# Mutating a nanobody against a WYL domain-containing protein

The target is a WYL domain-containing protein from Sphingomonadales, possibly a single domain of it: MSTNQLLLEAIALKKCVTAVYNGVAMKLAPHVLYTKNNALFIDAITLEKHGEPPREKKLGAFHLQGLNDLQITDSHFEIDELFEPEAEKYEGAALFKISA

The starting binder is a nanobody, numbered sequentially along its chain rather than by an antibody scheme: QVQLQESGGGLVQAGGSLRLSCTTSGFTSGIFRMSWFRQAPGEEREFVGAIILIVGRTDYADSVKGRFTISRDNAKNTFYLQMNSLKTEDTAVYYCAALDIDNLAGPRSTDIQYWGQGTQVTVSS

All structures and effects on binding described here come from computer predictions of the complex, and none has been measured.

The first mutant, Phe32His in the binder's CDR1 loop, is expected to bind about as well as the starting design. It exchanges a hydrophobic ring for a smaller, more polar one. Neither version has a reliable placement on the target, so there are no contacts to compare. The starting design remains the parent, meaning the best design so far, on which each new mutant is built.

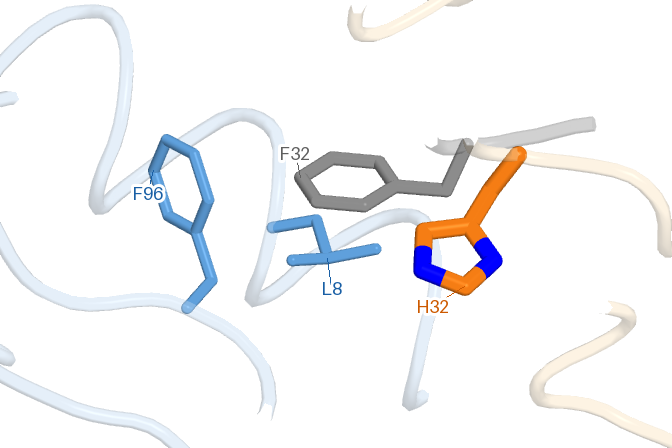
Phe32His is shown with target Leu8 and Phe96, with the old side chain in gray, the new one in orange and target residues in blue. In every panel, a dashed line is a polar contact in that particular model; the text counts only contacts that most of the models share.

Phe32Leu, at the same position, is expected to be a weaker binder and is dropped. Leucine keeps the hydrophobic character but gives up the ring. Since histidine is tolerated, a flat aromatic shape may matter here, although the complex is too uncertain to confirm this.

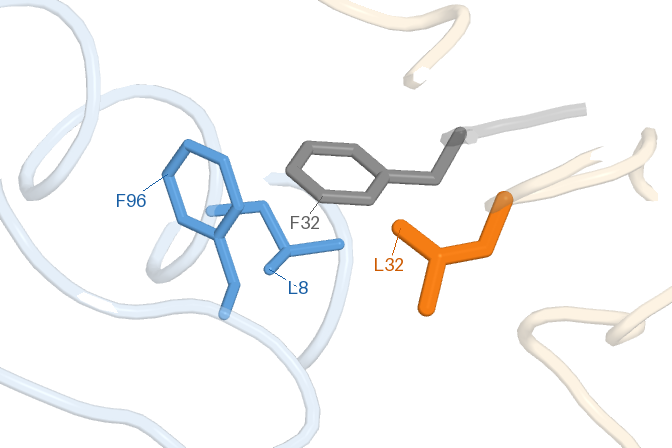
Phe32Leu is shown with target Leu8 and Phe96.

In CDR3, Ser109Asp also gives what is expected to be a weaker binder, so serine stays. A small neutral side chain becomes a negatively charged one, which is costly to remove from water. That is one possible reason, but there is no trustworthy pose to check it against.

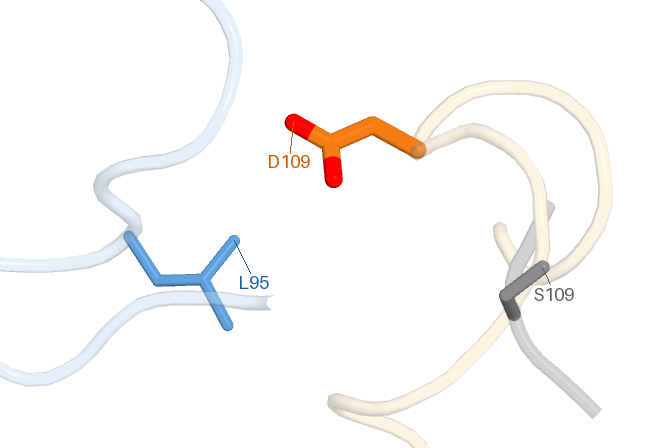
Ser109Asp is shown with target Leu95, with the old binder laid onto the new pose.

Val55Ile, in CDR2, leaves expected binding about level and is not kept. Both side chains are branched and hydrophobic, and the extra carbon does nothing to settle where the nanobody sits.

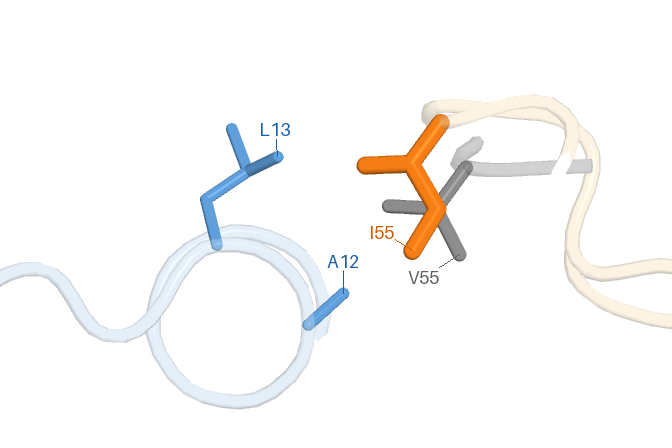
Val55Ile is shown with target Ala12 and Leu13.

With Ser109Gly, the mutant is again expected to be a comparable binder, and the parent stands. Glycine removes the side chain and loosens the backbone. The pose is still unresolved, but the result suggests that the serine hydroxyl contributes little.

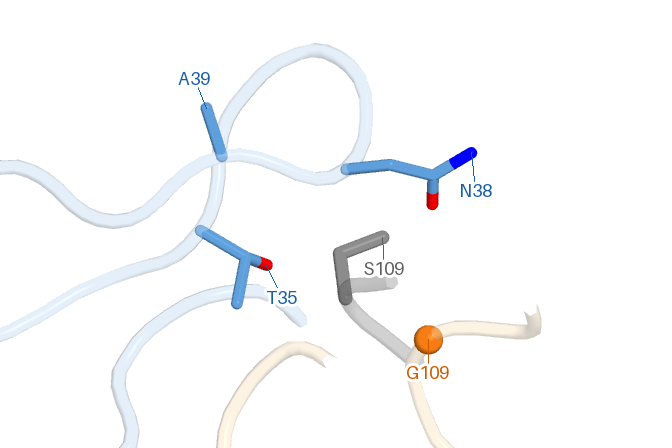
Ser109Gly is shown with target Thr35, Asn38 and Ala39.

Gln113Lys, near the end of CDR3, is expected to be a stronger binder and becomes the parent. The nanobody now takes up a credible position on the target, yet Lys113 itself makes no consistent contact with it. The added positive charge might influence the shape of the loop or the overall electrostatics, but the contacts do not explain the gain.

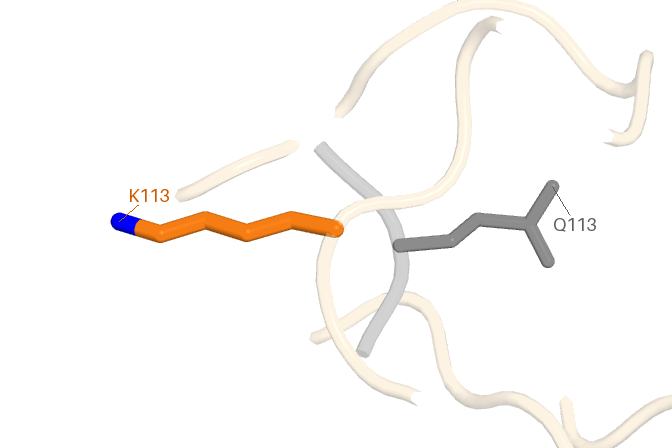
Gln113Lys is shown with the old binder laid onto the new pose and no target residue near enough to draw.

Val55Asp is expected to be a stronger binder than this new parent, and it is carried forward with Lys113. Valine and aspartate both only graze target Ala12 and Phe96, and the visible changes lie elsewhere. Binder Ser29 gains a hydrogen bond to target Gln5, and binder Ile101 moves its packing from target Gln5 to Asn4 and Leu8. Meanwhile, binder Phe32 comes off target Phe96, and binder Leu104 off target Asn4. A charged group may suit this lightly contacting position better than valine or isoleucine because it can stay in water, though the benefit could also come from the rearrangement.

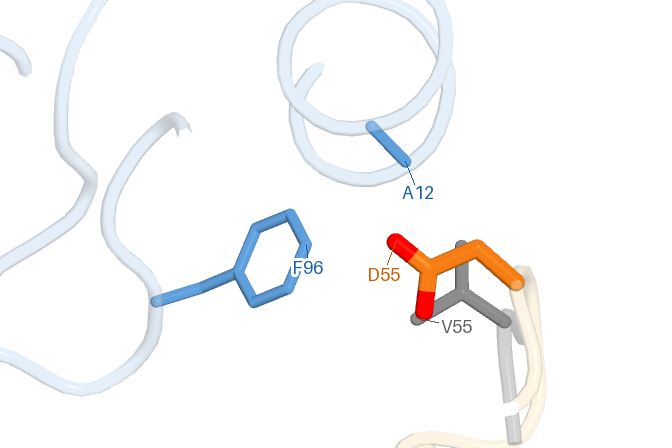
Val55Asp is shown with target Ala12 and Phe96.

The CDR3 mutation Ile101Thr makes little difference to expected binding and is not adopted. Isoleucine rests against target Asn4, Leu8 and Leu33 and forms a backbone hydrogen bond to Asn4. The smaller, more polar threonine keeps only that bond. Hydrogen bonds from binder Ser29 to target Gln5, and from binder Asp102 to target Asn4 and Gln5, also disappear. In return, binder Phe32, Ile54 and Asp55 close in on target Phe96, which plausibly offsets the losses.

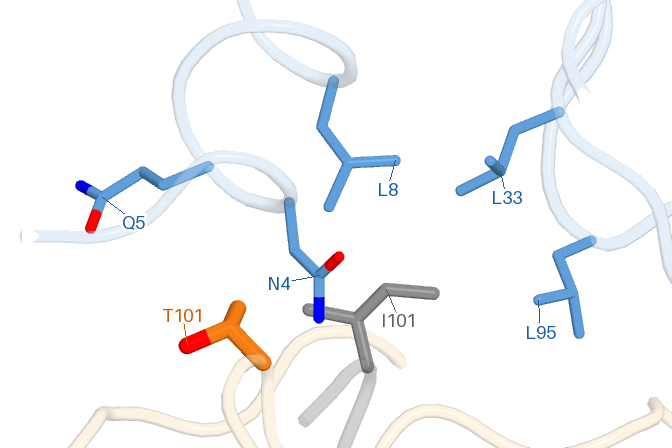
Ile101Thr is shown with target Asn4, Gln5, Leu8, Leu33 and Leu95.

Arg108Gln, also in CDR3, is expected to be neither a stronger nor a weaker binder, so arginine stays. Arginine just brushes target Thr35 and Gly92, and the uncharged glutamine brushes only Gly92. The nanobody shifts, bringing its Phe32, Ile54 and Asp55 against target Phe96, while its Ser29 loses the bond to target Gln5 and its Ile101 leaves target Leu8 and Leu33. Once again, one set of contacts seems to be traded for another of similar worth.

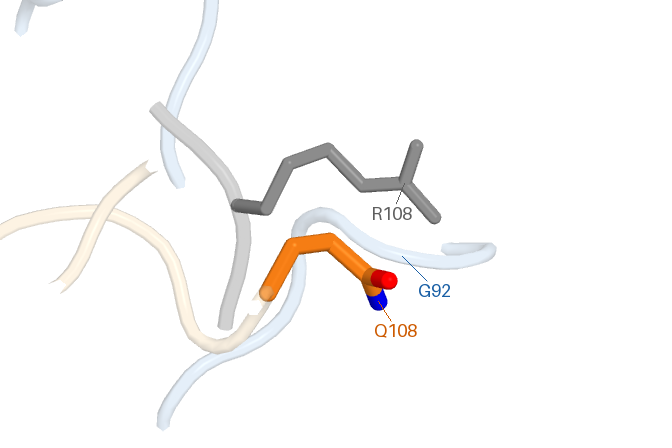
Arg108Gln is shown with target Gly92.

Arg57Leu, in CDR2, is expected to be a weaker binder and is discarded. Arginine lies against target Phe96 and hydrogen-bonds to target Ser99 and the backbone of Lys97, whereas leucine holds no lasting contact. The pose moves, and binder Phe32 and Asp55 gain packing on target Phe96. Binder Ile101 gains target Gln5 but loses Leu33, and binder Ser29 and Asp102 lose their bonds to target Gln5 and Asn4, respectively. Arginine probably suits this site because it combines a long stem for packing with a tip that donates hydrogen bonds. Leucine has neither the reach nor the donors.

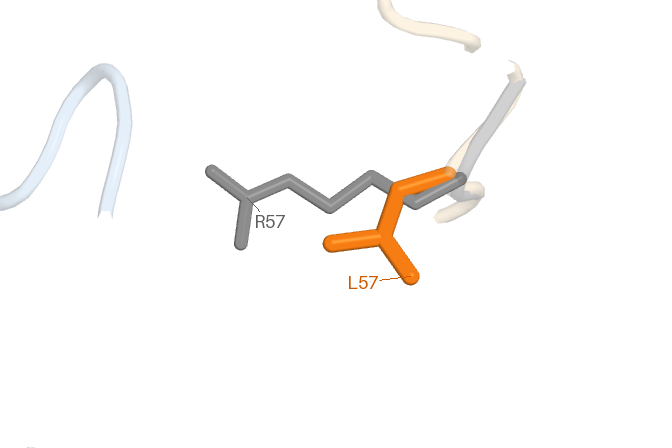
Arg57Leu is shown with the old binder laid onto the new pose and no target residue near enough to draw.

The CDR3 double mutant Leu99Pro + Asp102Leu is expected to be a far weaker binder, and neither mutation is kept. In the parent, binder Leu99 lightly touches target Leu95, and binder Asp102 hydrogen-bonds to target Ser2, Asn4 and Gln5. The mutant can no longer be placed reliably. Proline may distort the base of the loop, and a leucine side chain cannot accept hydrogen bonds as aspartate does, but the two effects cannot be separated.

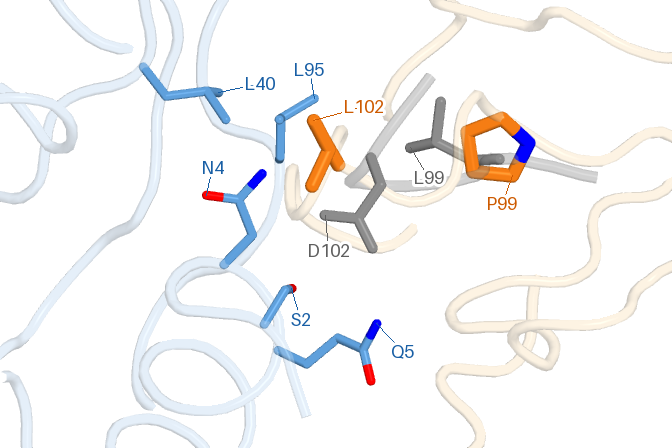
Leu99Pro + Asp102Leu is shown with target Ser2, Asn4, Gln5, Leu40 and Leu95, with the mutant laid onto the parent's pose.

Another CDR3 pair, Ala105Leu + Pro107Phe, is expected to be a far stronger binder and becomes the parent. Binder Ala105 has no stable contact, but leucine reaches target Thr35, Asn38, Ala39 and Leu40. Binder Pro107 makes a backbone hydrogen bond to target Thr35 and rests on Asn38, while phenylalanine instead lies against target Thr35, Gly92, Ala93 and Leu95. Binder Phe32, Ile54 and Asp55 also settle onto target Phe96, as binder Ser29 releases target Gln5 and binder Ile101 releases target Leu8 and Leu33. That same exchange brings no predicted gain in Arg108Gln, so the improvement more likely comes from large hydrophobic side chains covering the target's strands and adjoining loops. This mutant does not tell us how the credit divides between the two.

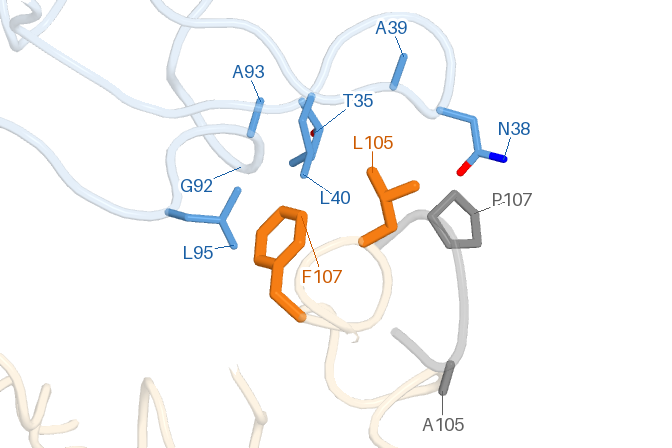
Ala105Leu + Pro107Phe is shown with target Thr35, Asn38, Ala39, Leu40, Gly92, Ala93 and Leu95, with the old binder laid onto the new pose.

Phe32Val + Leu105Ala yields what is expected to be a much weaker binder, and the parent is retained. Binder Phe32 sits against target Leu8, Leu95 and Phe96, and binder Leu105 covers target Thr35 and Asn38 through Leu40. With both shortened, no dependable pose remains. Lost hydrophobic packing is the likely cause, though either mutation could account for most of it.

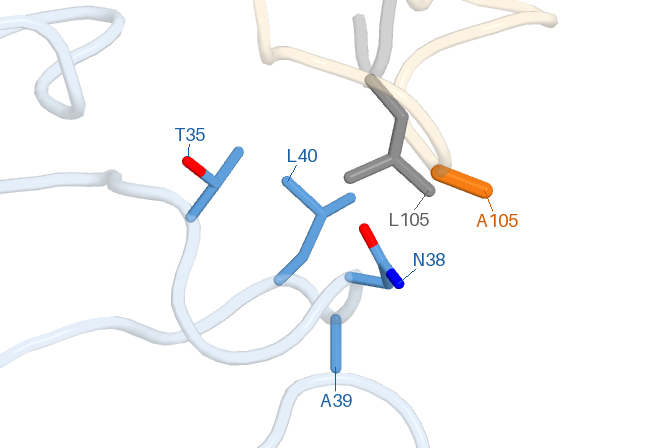
Leu105Ala is shown with target Thr35, Asn38, Ala39 and Leu40.

Ser109Leu is expected to be a stronger binder and is carried forward. Neither serine nor leucine touches the target consistently, so the contacts offer no explanation. In the starting design, aspartate here is unfavorable and glycine neutral. A hydrophobic side chain that helps support CDR3 would fit all three results, but this is conjecture.

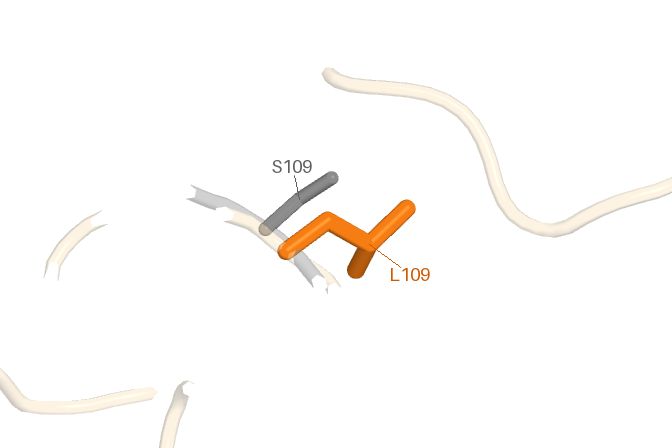
Ser109Leu is shown with no target residue near enough to draw.

With Leu104Ala, in CDR3, the nanobody is expected to be a far weaker binder, so leucine stays. Binder Leu104 nestles against target Asn4, Leu40 and Leu95, linking a helix residue with strand residues. The alanine mutant has no well-defined placement. Its methyl group is probably too short to fill that space, which suggests that the leucine acts as an anchor.

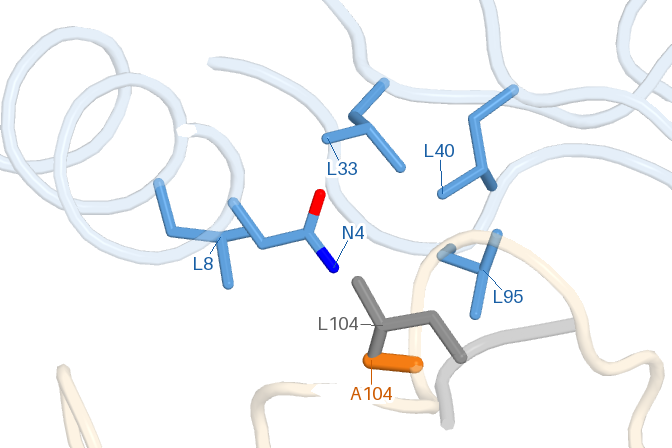
Leu104Ala is shown with target Asn4, Leu8, Leu33, Leu40 and Leu95, with the mutant laid onto the parent's pose.

Leu53Ser, in CDR2, is expected to be a much weaker binder and is set aside. Neither residue has a steady partner on the target. The only contact lost is a hydrogen bond from binder Arg108 to the backbone of target Gly92, which hardly explains so large an effect. Leucine may pack within the nanobody and hold the binding loops in shape, a job for which the small, polar serine is poorly suited.

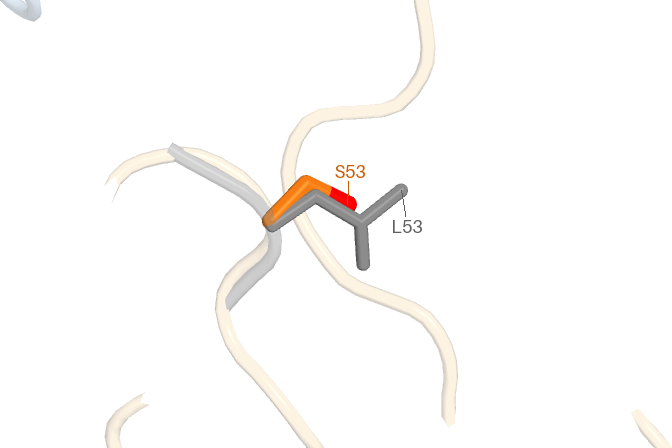
Leu53Ser is shown with no target residue near enough to draw.

For Leu105Val, a far weaker binder is expected, and the parent is unchanged. Leucine spans target Thr35, Asn38, Ala39 and Leu40, but valine reaches only Leu40. Binder Phe107 also leaves target Thr35, and binder Arg108 loses its bond to the target Gly92 backbone. This single mutation isolates position 105 and suggests that being hydrophobic is not enough there. Valine is shorter and branches closer to the backbone, so it apparently cannot cover the same surface.

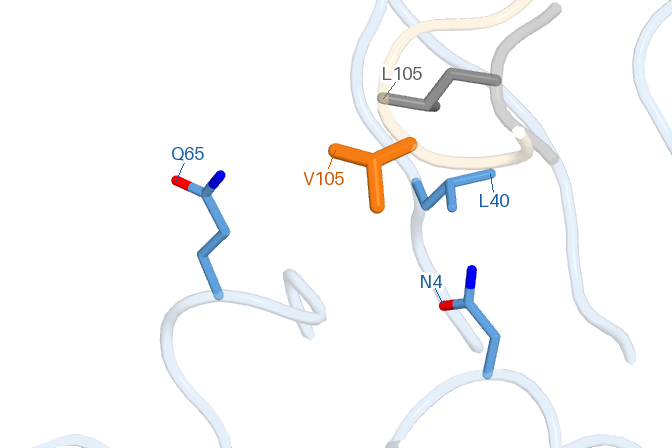
Leu105Val is shown with target Asn4, Leu40 and Gln65, with the old binder laid onto the new pose.

The CDR2 pair Ile52Val + Asp55Gly is expected to be a far weaker binder and is not kept. Both parent residues lean on target Phe96. Valine preserves that contact, glycine does not, and neighboring binder Ile54 comes away from target Ala12. Smaller side chains and a more flexible backbone may loosen the loop's fit, but neither mutation can be blamed alone.

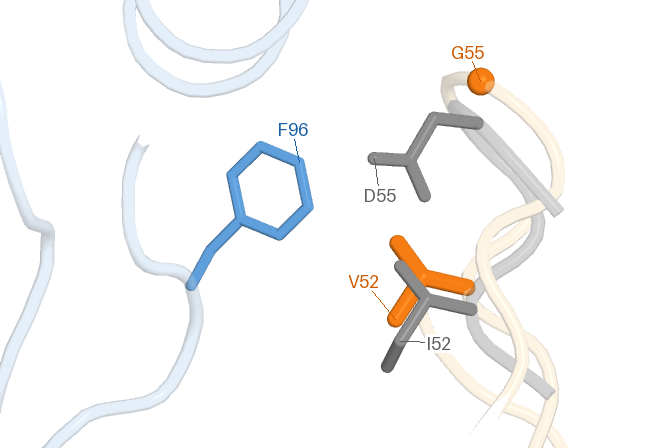
Ile52Val + Asp55Gly is shown with target Phe96.

The best design overall carries Val55Asp + Ala105Leu + Pro107Phe + Ser109Leu + Gln113Lys. It is expected to be a far stronger binder than the starting nanobody, and its interface is predicted with confidence.

Its sequence is: QVQLQESGGGLVQAGGSLRLSCTTSGFTSGIFRMSWFRQAPGEEREFVGAIILIDGRTDYADSVKGRFTISRDNAKNTFYLQMNSLKTEDTAVYYCAALDIDNLLGFRLTDIKYWGQGTQVTVSS

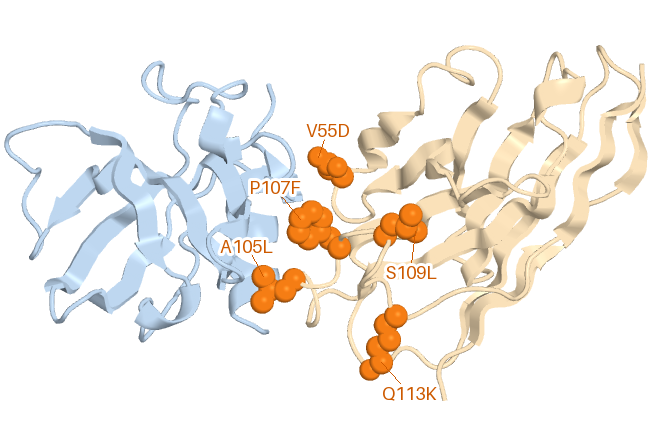
The whole final complex is shown with the target in pale blue, the binder in pale orange and the side chains that differ from the start as orange spheres.

Against this target, the predictions favor broad hydrophobic coverage of two adjoining areas. The first centers on target Phe96 and the nearby helix. Binder Phe32, Ile52, Ile54, Asp55 and Arg57 gather around Phe96, with Ile54 also meeting target Leu8, Glu9 and Ala12. The preferred side chains are a ring at binder position 32, aspartate over valine at 55, and a long hydrogen-bond donor at 57 that can reach the backbone of target Lys97.

The second area includes target Thr35, Asn38, Ala39, Leu40 and Leu95. Here the predictions favor full-length leucines at binder positions 104 and 105, accompanied by phenylalanine at 107, whose separate contribution is untested. Hydrogen bonds involving backbone groups add to the packing, linking binder Ile101 to target Asn4 and binder Arg108 to target Gly92, although both binder positions tolerate a substitution in an earlier parent.

The changes to avoid, according to the predictions, are shortening the binder's leucines at 104 and 105, replacing Arg57 with a shorter hydrophobic residue, and placing aspartate at 109. Proline at 99 with leucine at 102, and valine at 52 with glycine at 55, are disfavored as pairs. Binder Leu53, Leu109 and Lys113 are all worth keeping despite having no steady contact, since a residue can matter to predicted binding without visibly touching the target.